The target is a bacterial limonene-1,2-epoxide hydrolase domain-containing protein.

Target sequence: MSSTAPSPAQVVRAFMKAMERLDYDAAVQHLAPACEYTNPPPIGTVHGPAGVRAVLEPFFAPTLENEFRILREATDGGLVFHERLDRHRLKDGWVELPVTGVYEVVDGKIAYWRDYFDAQTILSQWPRG

Starting minibinder sequence: MTREERVEALIKELAALDPKKADASRAFFDYIVEEISGNPEDYRMALDLLIGSLEATIEKVRAQ

This is the structural model for those sequences.
């Protein structure tokens, strides 16, 4: 066993920390080439690091500050489960969203990521044209 | 102006300011058209989100 290899939970936490910083170059290093990332409607499922970045980068572009607060974590092998409170500072104030995240880590990379949340809670408060 | 026309205009404006951010927005627009357009309500909402994100991003980039 490599003493330097991160656990599945450590991989996910490192990914989330990179995302808090909007460091997409660092964040995508934690994603498997064929990873799946699923959101509730309207977005649905995207594939691969490029797909994940294509959704997240435009979505978070208006934010000034992000915190993905992990309230609870459980693991089972490569599976990681988070109860999170996602916090986003927009020009008009903070928006908060309770999220349940499910991840699967394979060979040190996130191969699967699905967030469960009430889309209306976040979308009604987000910039829209 | 349609939502699609508005998106195109905003991406063009952003490309003049920050080509990488414009490329990211283009990729998301392509995803919306290719994968979400089959559901009219989801499509409209996704385009509205993209328009809002583009407008806010341009404002933020111009302020820097």
């Amino acid at each position: 066993m490599s003493s330097t290899a991160p656990s599945p939970a450590q991989v996910v936490r490192a990914f989330m920390k990179a995302m808090e910083r909007l460091d997409y170059d660092a964040a995508v290093q934690h994603l498997a080439p064929a990873c799946e990332y699923t959101n509730p409607p309207p977005i649905g499922t995207v594939h691969g690091p490029a797909g994940v970045r294509a959704v997240l980068e435009p979505f978070f572009a208006p934010t000034l500050e992000n915190e993905f607060r992990i309230l609870r974590e459980a693991t089972d092998g490569g599976l990681v489960f988070h109860e999170r409170l996602d916090r986003h500072r927009l020009k008009d104030g903070w928006v908060e969203l309770p999220v349940t995240g499910v991840y699967e880590v394979v060979d040190g990379k996130i191969a699967y990521w699905r967030d469960y949340f009430d889309a209306q809670t976040i979308l009604s408060q987000w910039p829209r044209g | 102006m349609t939502r699609e026309e508005r998106v195109e205009a905003l991406i063009k404006e952003l490309a003049a300011l920050d080509p990488k951010k414009a490329d990211a927005s283009r990729a998301f627009f392509d995803y919306i058209v290719e994968e979400i357009s089959g559901n009219p309500e989801d499509y409209r909402m996704a385009l509205d989100l993209l328009i809002g994100s583009l407008e806010a991003t341009i404002e933020k980039v111009r302020a820097q």

All structures and effects on binding described here are predicted by computation, and none has been measured.

## Round 1: positions 28 and 55

Problem: What happens when the starting binder takes F to V at position 28 and E to P at position 55?

Solution: The pair is predicted to diminish binding, so the starting design remains the incumbent. Binder F28, in helix 2, rests against target I43, V55 and P58, while binder E55, in helix 3, only grazes target G129. The variant cannot be placed reliably. Valine may leave a gap and proline may disrupt the helix, but their effects are not separated.

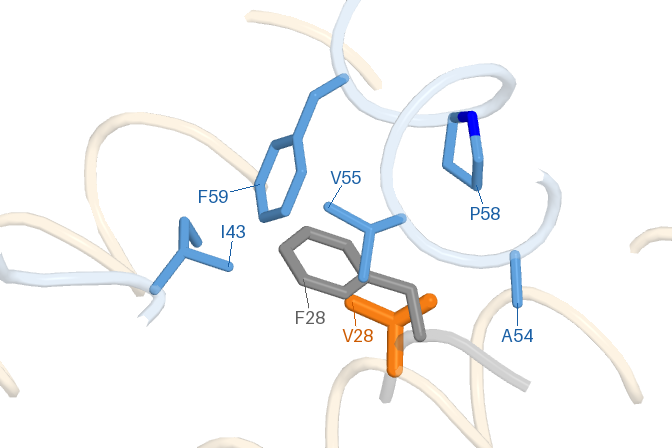
F to V at binder position 28, with the old side chain gray, the new one orange, and target residues including I43, V55 and P58 blue. Here and below, any dashes link polar atoms that lie close in one sampled model; the text goes by what most predictions agree on, which may be fewer bonds.

## Round 2: position 53

Problem: How does the binder respond to S to I at position 53?

Solution: It is predicted to bind better and becomes the incumbent. In helix 3, binder S53 hydrogen-bonds to the backbone of target P58. Isoleucine gives up that bond and lies against target P58, F59 and W126. Covering this nonpolar patch is probably worth more than the hydrogen bond.

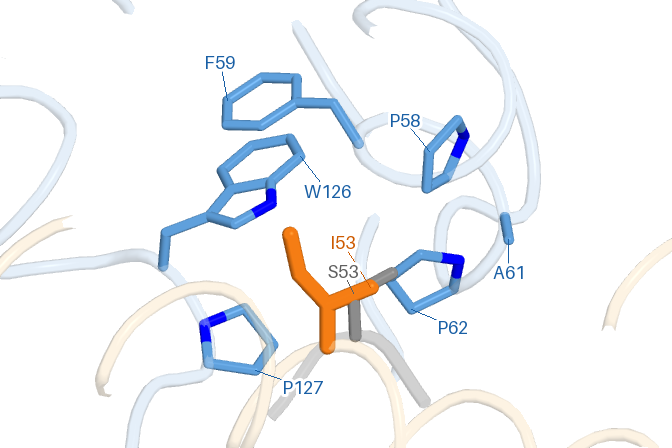
S to I at binder position 53, with target P58, F59 and W126.

## Round 3: position 53

Problem: What does I to A at position 53 do?

Solution: This mutation is computed to be very unfavorable, and binder I53 stays. Where isoleucine covers target P58, F59 and W126, alanine only brushes P58, P62 and P127. A methyl group seems too short to fill the space.

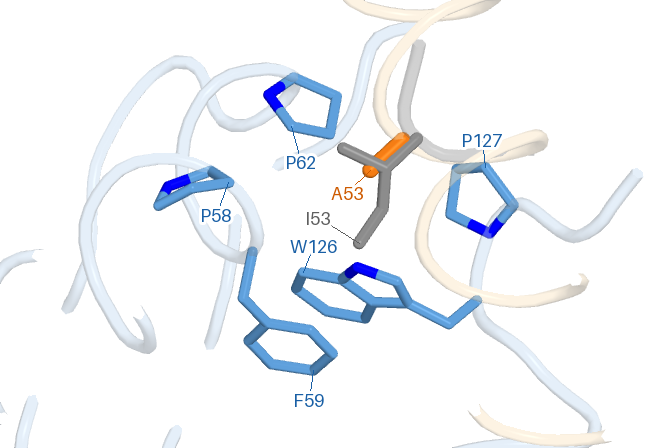
I to A at binder position 53, near target P58, F59 and W126.

## Round 4: position 36

Problem: How does I to F at position 36, in helix 2, fare?

Solution: The variant is predicted to bind far worse and is dropped. Binder I36 sits against target I43, but with phenylalanine no dependable binding arrangement emerges. Both side chains are hydrophobic, so size or shape may be the difficulty.

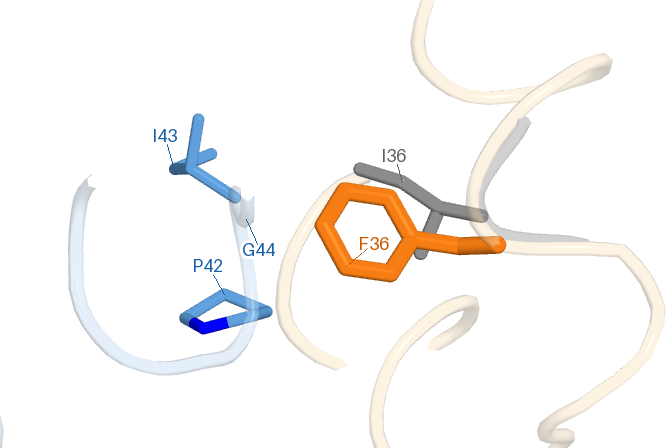
I to F at binder position 36, overlaid on the earlier design's pose beside target P42, I43 and G44.

## Round 5: positions 27 and 28

Problem: What follows from A to M at position 27 together with F to W at position 28?

Solution: The result is far inferior by the score, and the incumbent holds. Binder A27 meets target A54, and binder F28 meets target I43, V55 and P58. The variant's placement is uncertain. Enlarging adjacent residues could crowd this face of helix 2, though neither mutation can be blamed alone.

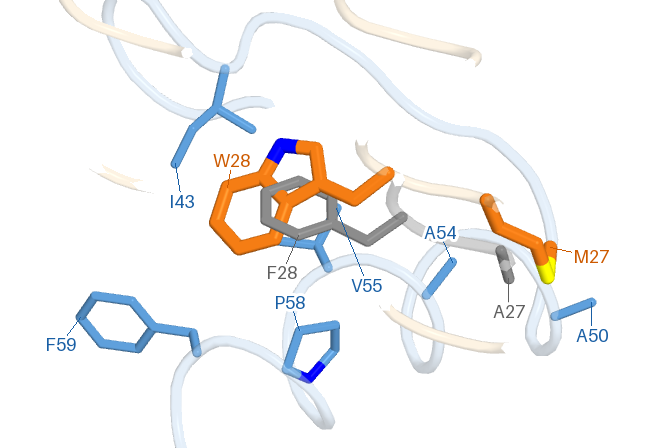
A to M at binder position 27 and F to W at position 28, with target A54, V55 and P58.

## Round 6: position 31

Problem: What is the effect of Y to Q at position 31?

Solution: It is predicted to be very harmful, so tyrosine is kept. From helix 2, binder Y31 hydrogen-bonds to the backbone of target I43 and T45 while leaning on I43 and V46. The glutamine variant has no trustworthy pose. Glutamine can form hydrogen bonds too, but presumably lacks the ring's reach and packing surface.

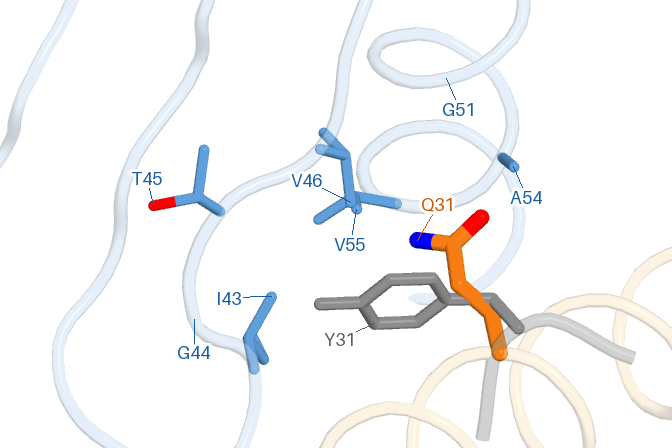
Y to Q at binder position 31, with target I43, T45 and V46.

## Round 7: position 28

Problem: Does F to Y at position 28 make a difference?

Solution: Yes, it is predicted to diminish binding sharply and is discarded. Binder Y28 keeps phenylalanine's contacts with target V55 and P58 but loses I43. The added hydroxyl may be costly to accommodate among these nonpolar side chains.

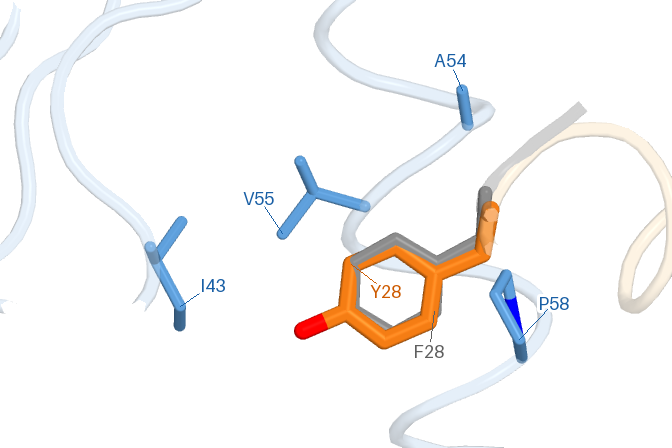
F to Y at binder position 28, beside target I43, V55 and P58.

## Round 8: position 36

Problem: How does Y compare with the incumbent's residue in the mutation I to Y at position 36?

Solution: Tyrosine is computed to be highly unfavorable, and binder I36 remains. Isoleucine touches target I43, whereas the variant's pose is too uncertain to assign contacts. Together with round 4, this suggests that an aromatic ring fits poorly here.

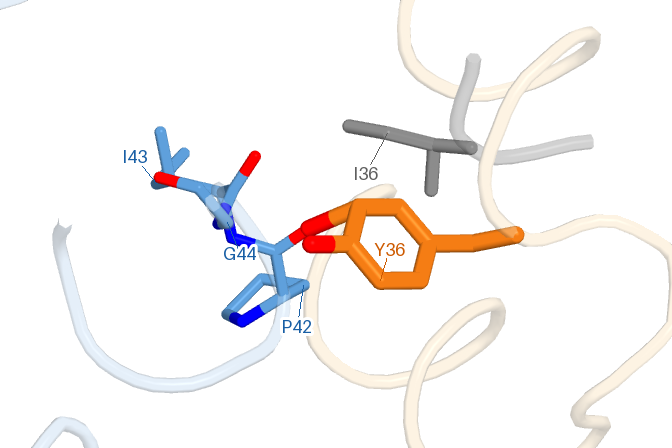
I to Y at binder position 36, with target P42, I43 and G44.

## Round 9: positions 7 and 28

Problem: What comes of V to I at position 7 plus F to M at position 28?

Solution: The pair is predicted to boost binding, and both mutations enter the incumbent. Binder position 7, in helix 1, has no consistent target contact before or after. Binder M28 retains target P58 but gives up phenylalanine's contacts with I43 and V55, so the contacts do not explain the gain. Either mutation could contribute.

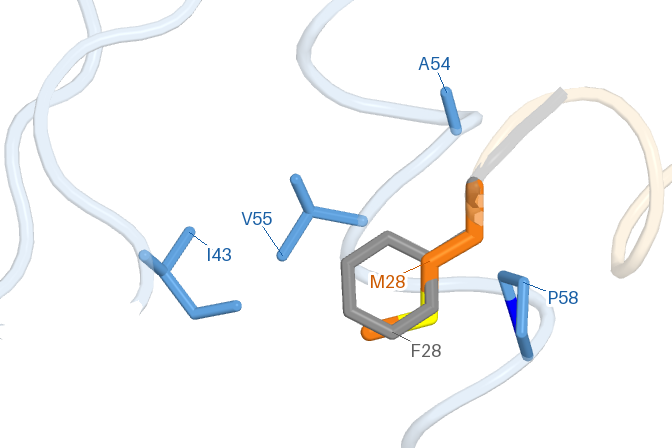
F to M at binder position 28, near target I43, V55 and P58.

## Round 10: position 48

Problem: What happens with D to Y at position 48, in helix 3?

Solution: The design is predicted to bind much worse and is set aside. The backbone of binder D48 hydrogen-bonds to that of target G129, while Y48 merely skims target R128. Binder L49 also loses its contacts with target F59 and L123, suggesting that the ring unsettles this stretch of the interface.

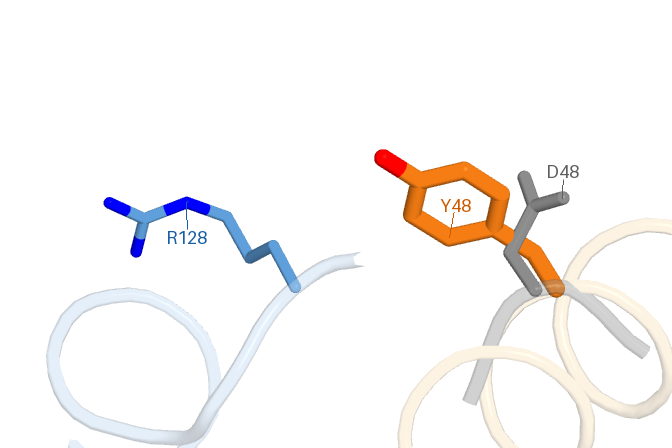
D to Y at binder position 48, with target R128.

## Round 11: positions 36 and 42

Problem: How do I to L at position 36 and D to E at position 42 fare together?

Solution: They are predicted to be very harmful, leaving the incumbent unchanged. Binder L36 trades isoleucine's packing against target I43 for faint contact with P42 and I43. In helix 3, binder E42 meets target P42 just as aspartate does. Looser packing at position 36 is a plausible cause, but it is not isolated.

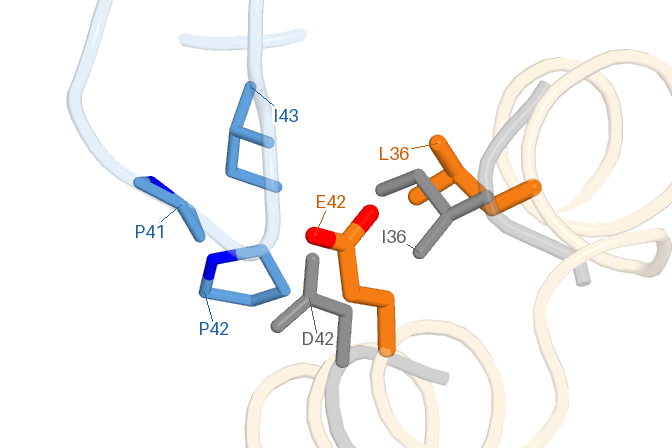
I to L at binder position 36 and D to E at position 42, with target P41, P42 and I43.

## Round 12: positions 28 and 42

Problem: What about M to L at position 28 with D to M at position 42?

Solution: By the score, this variant is far inferior, and neither mutation is kept. Binder L28 still touches target P58, and binder M42 reaches target P41 as well as P42. However, binder A27 loses target A54, and binder L49 loses target F59. The pair may shift how both helices sit.

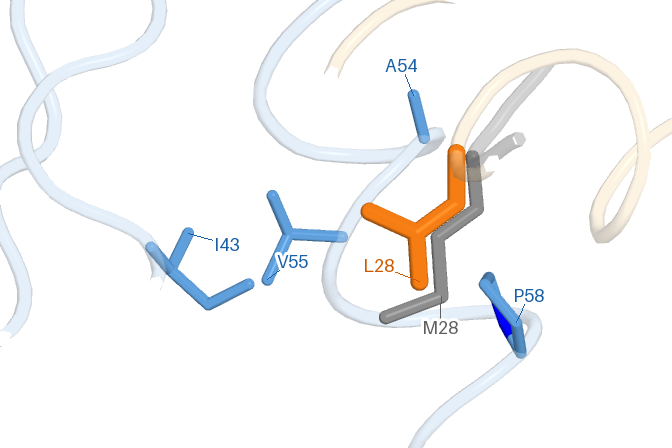
M to L at binder position 28, with target A54, V55 and P58.

## Round 13: positions 36 and 49

Problem: What results from I to V at position 36 and L to M at position 49?

Solution: The combination is computed to be unfavorable, so the incumbent stands. Binder V36 only grazes target P42 and I43, where isoleucine rests against I43. Binder M49 keeps target L123 but exchanges F59 for I43. Elsewhere, binder M28 gains target V55 and binder I53 loses target P58. The new contacts apparently fail to repay those lost.

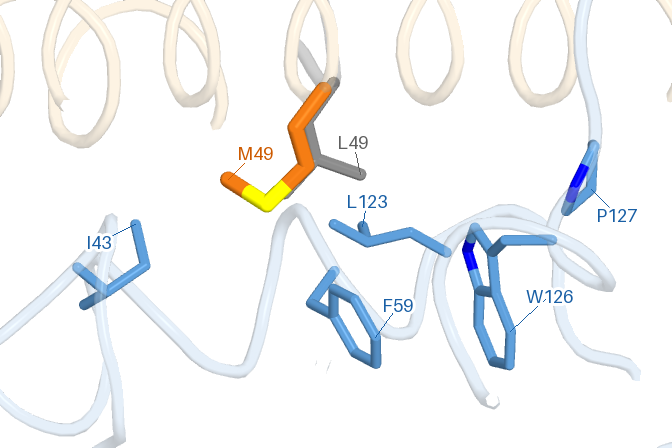
L to M at binder position 49, with target I43, F59 and L123.

## Round 14: position 53

Problem: How does the incumbent take I to W at position 53?

Solution: Tryptophan is predicted to diminish binding greatly and is rejected. Binder I53 nestles against target P58 and F59, while the variant finds no reliable placement. Given the serine and alanine results, this site seems to suit a medium-sized hydrophobic side chain.

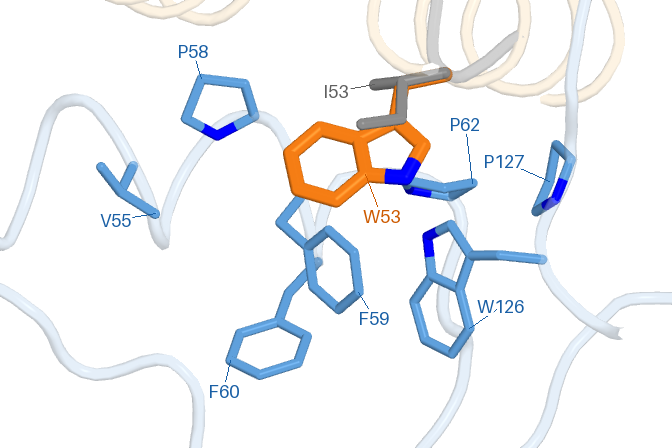
I to W at binder position 53, overlaid on the earlier design's pose near target P58, F59 and W126.

## Round 15: positions 45 and 48

Problem: What do M to E at position 45 and D to I at position 48 do together?

Solution: They are predicted to be helpful, and the variant becomes the incumbent. In helix 3, binder E45 keeps methionine's contact with target P42 and adds a salt bridge to R128. Binder I48 preserves the backbone hydrogen bond to target G129 and adds packing against R128 and G129. Charge pairing and nonpolar contact may both secure the end of the target chain, though their shares are unknown.

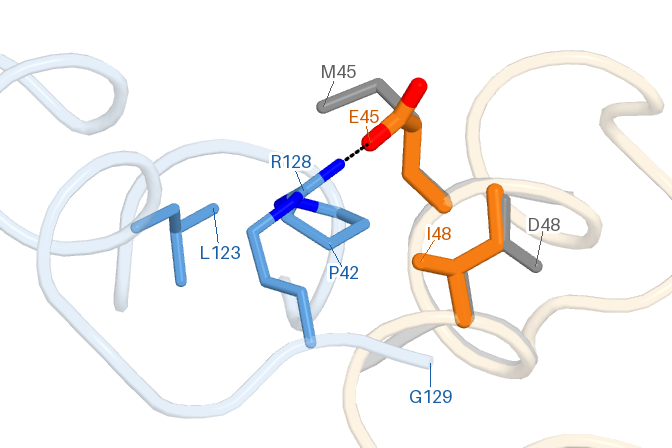
M to E at binder position 45 and D to I at position 48, with target P42, R128 and G129.

## Round 16: positions 46 and 51

Problem: What is the effect of A to F at position 46 alongside I to A at position 51?

Solution: This helix 3 variant is predicted to bind far worse and is not carried forward. Binder F46 adds target I43 to alanine's contact with P42, while binder A51 retains little of isoleucine's contact with target G129. Binder L49 and I53 gain target W126, but binder A27, Y31 and E45 lose packing against target A54, I43 and P42, respectively. Crowding by the ring, the shortened side chain, or both may be responsible.

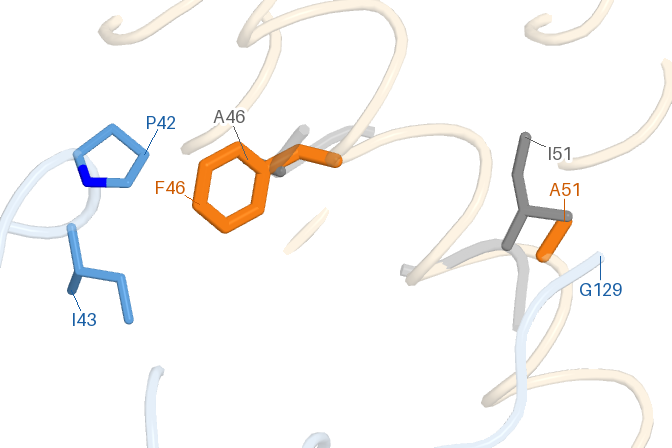
A to F at binder position 46 and I to A at position 51, with target P42, I43 and G129.

## Round 17: positions 53 and 56

Problem: Where do I to V at position 53 and A to L at position 56 lead?

Solution: The pair is computed to be strongly unfavorable, and the incumbent stays. Binder V53 still meets target P58 and F59, and binder L56 adds target W126 to P62 and P127. Binder K21 gains target A61. Yet binder A27 and Y31 lose packing against target A54 and I43, respectively, and binder E45 loses its salt bridge to target R128. These distant losses hint at a repositioned binder.

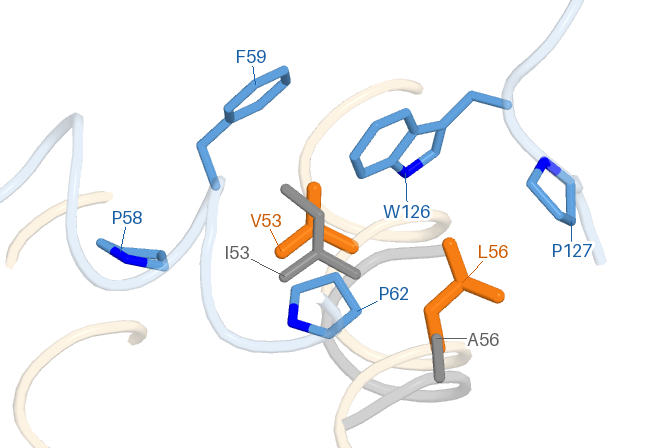
I to V at binder position 53 and A to L at position 56, with target P58, F59, P62 and W126.

## Round 18: positions 24 and 57

Problem: How does the design fare with A to I at position 24 and T to F at position 57?

Solution: It is far inferior by the score, so both mutations are dropped. In helix 2, binder I24 adds target R53 and A54 to E57 and P58. In helix 3, binder F57 adds target P58 to A61. Meanwhile, binder A27 loses target A54, and binder K60 loses target P62 and L64. The added bulk may hold neighboring residues away from the target.

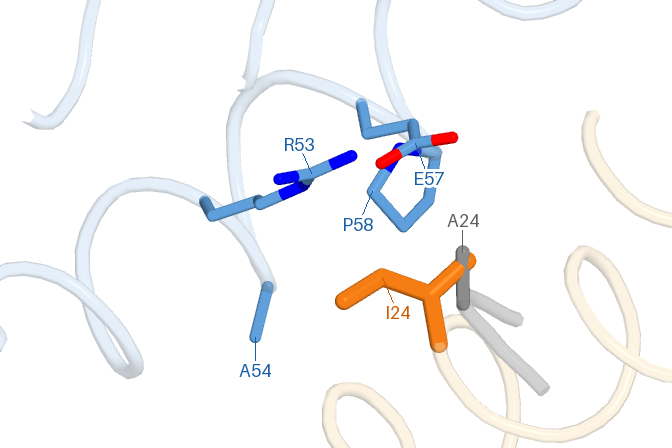
A to I at binder position 24, with target R53, A54, E57 and P58.

## What this target wants

The best design is the incumbent from round 15, which is predicted to bind far better than the start. It carries V to I at position 7, F to M at position 28, M to E at position 45, D to I at position 48 and S to I at position 53.

Final sequence: MTREERIEALIKELAALDPKKADASRAMFDYIVEEISGNPEDYREALILLIGILEATIEKVRAQ

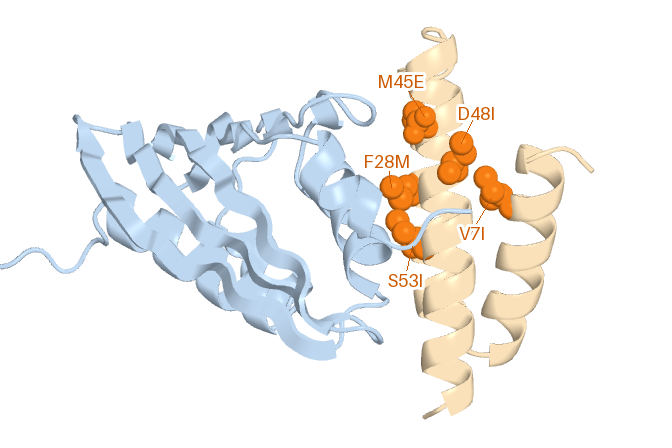
The final complex, with the target pale blue, the binder pale orange, and side chains that differ from the start as orange spheres.

The predictions favor closely fitted, mostly nonpolar side chains on two binder helices. In helix 2, they favor Y31 for packing and backbone hydrogen bonds around target I43 to V46, and I36 against target I43. Small binder residues A24 and A27 and flexible M28 line the target helix from A54 to P58, though methionine's advantage appears only alongside I7.

In helix 3, the clearest preference is for isoleucine at binder position 53, against target P58 and F59. Nearby, binder L49 covers target F59 and L123. Acidic E45 and aliphatic I48 of the binder are favored as a pair at target R128 and G129. Binder E59 forms a salt bridge with target K91, and binder K60 hydrogen-bonds to the backbone of target A61 and T63, but neither is tested by mutation.

The predictions disfavor aromatic rings at binder position 36, tyrosine at 28 or 48, glutamine at 31, and alanine or tryptophan at 53. Extra bulk at 24, 27, 46, 56 or 57 also deserves caution, although that evidence comes only from paired mutations. A larger side chain often gains local contacts while others disappear, so each mutation is best judged across the whole interface.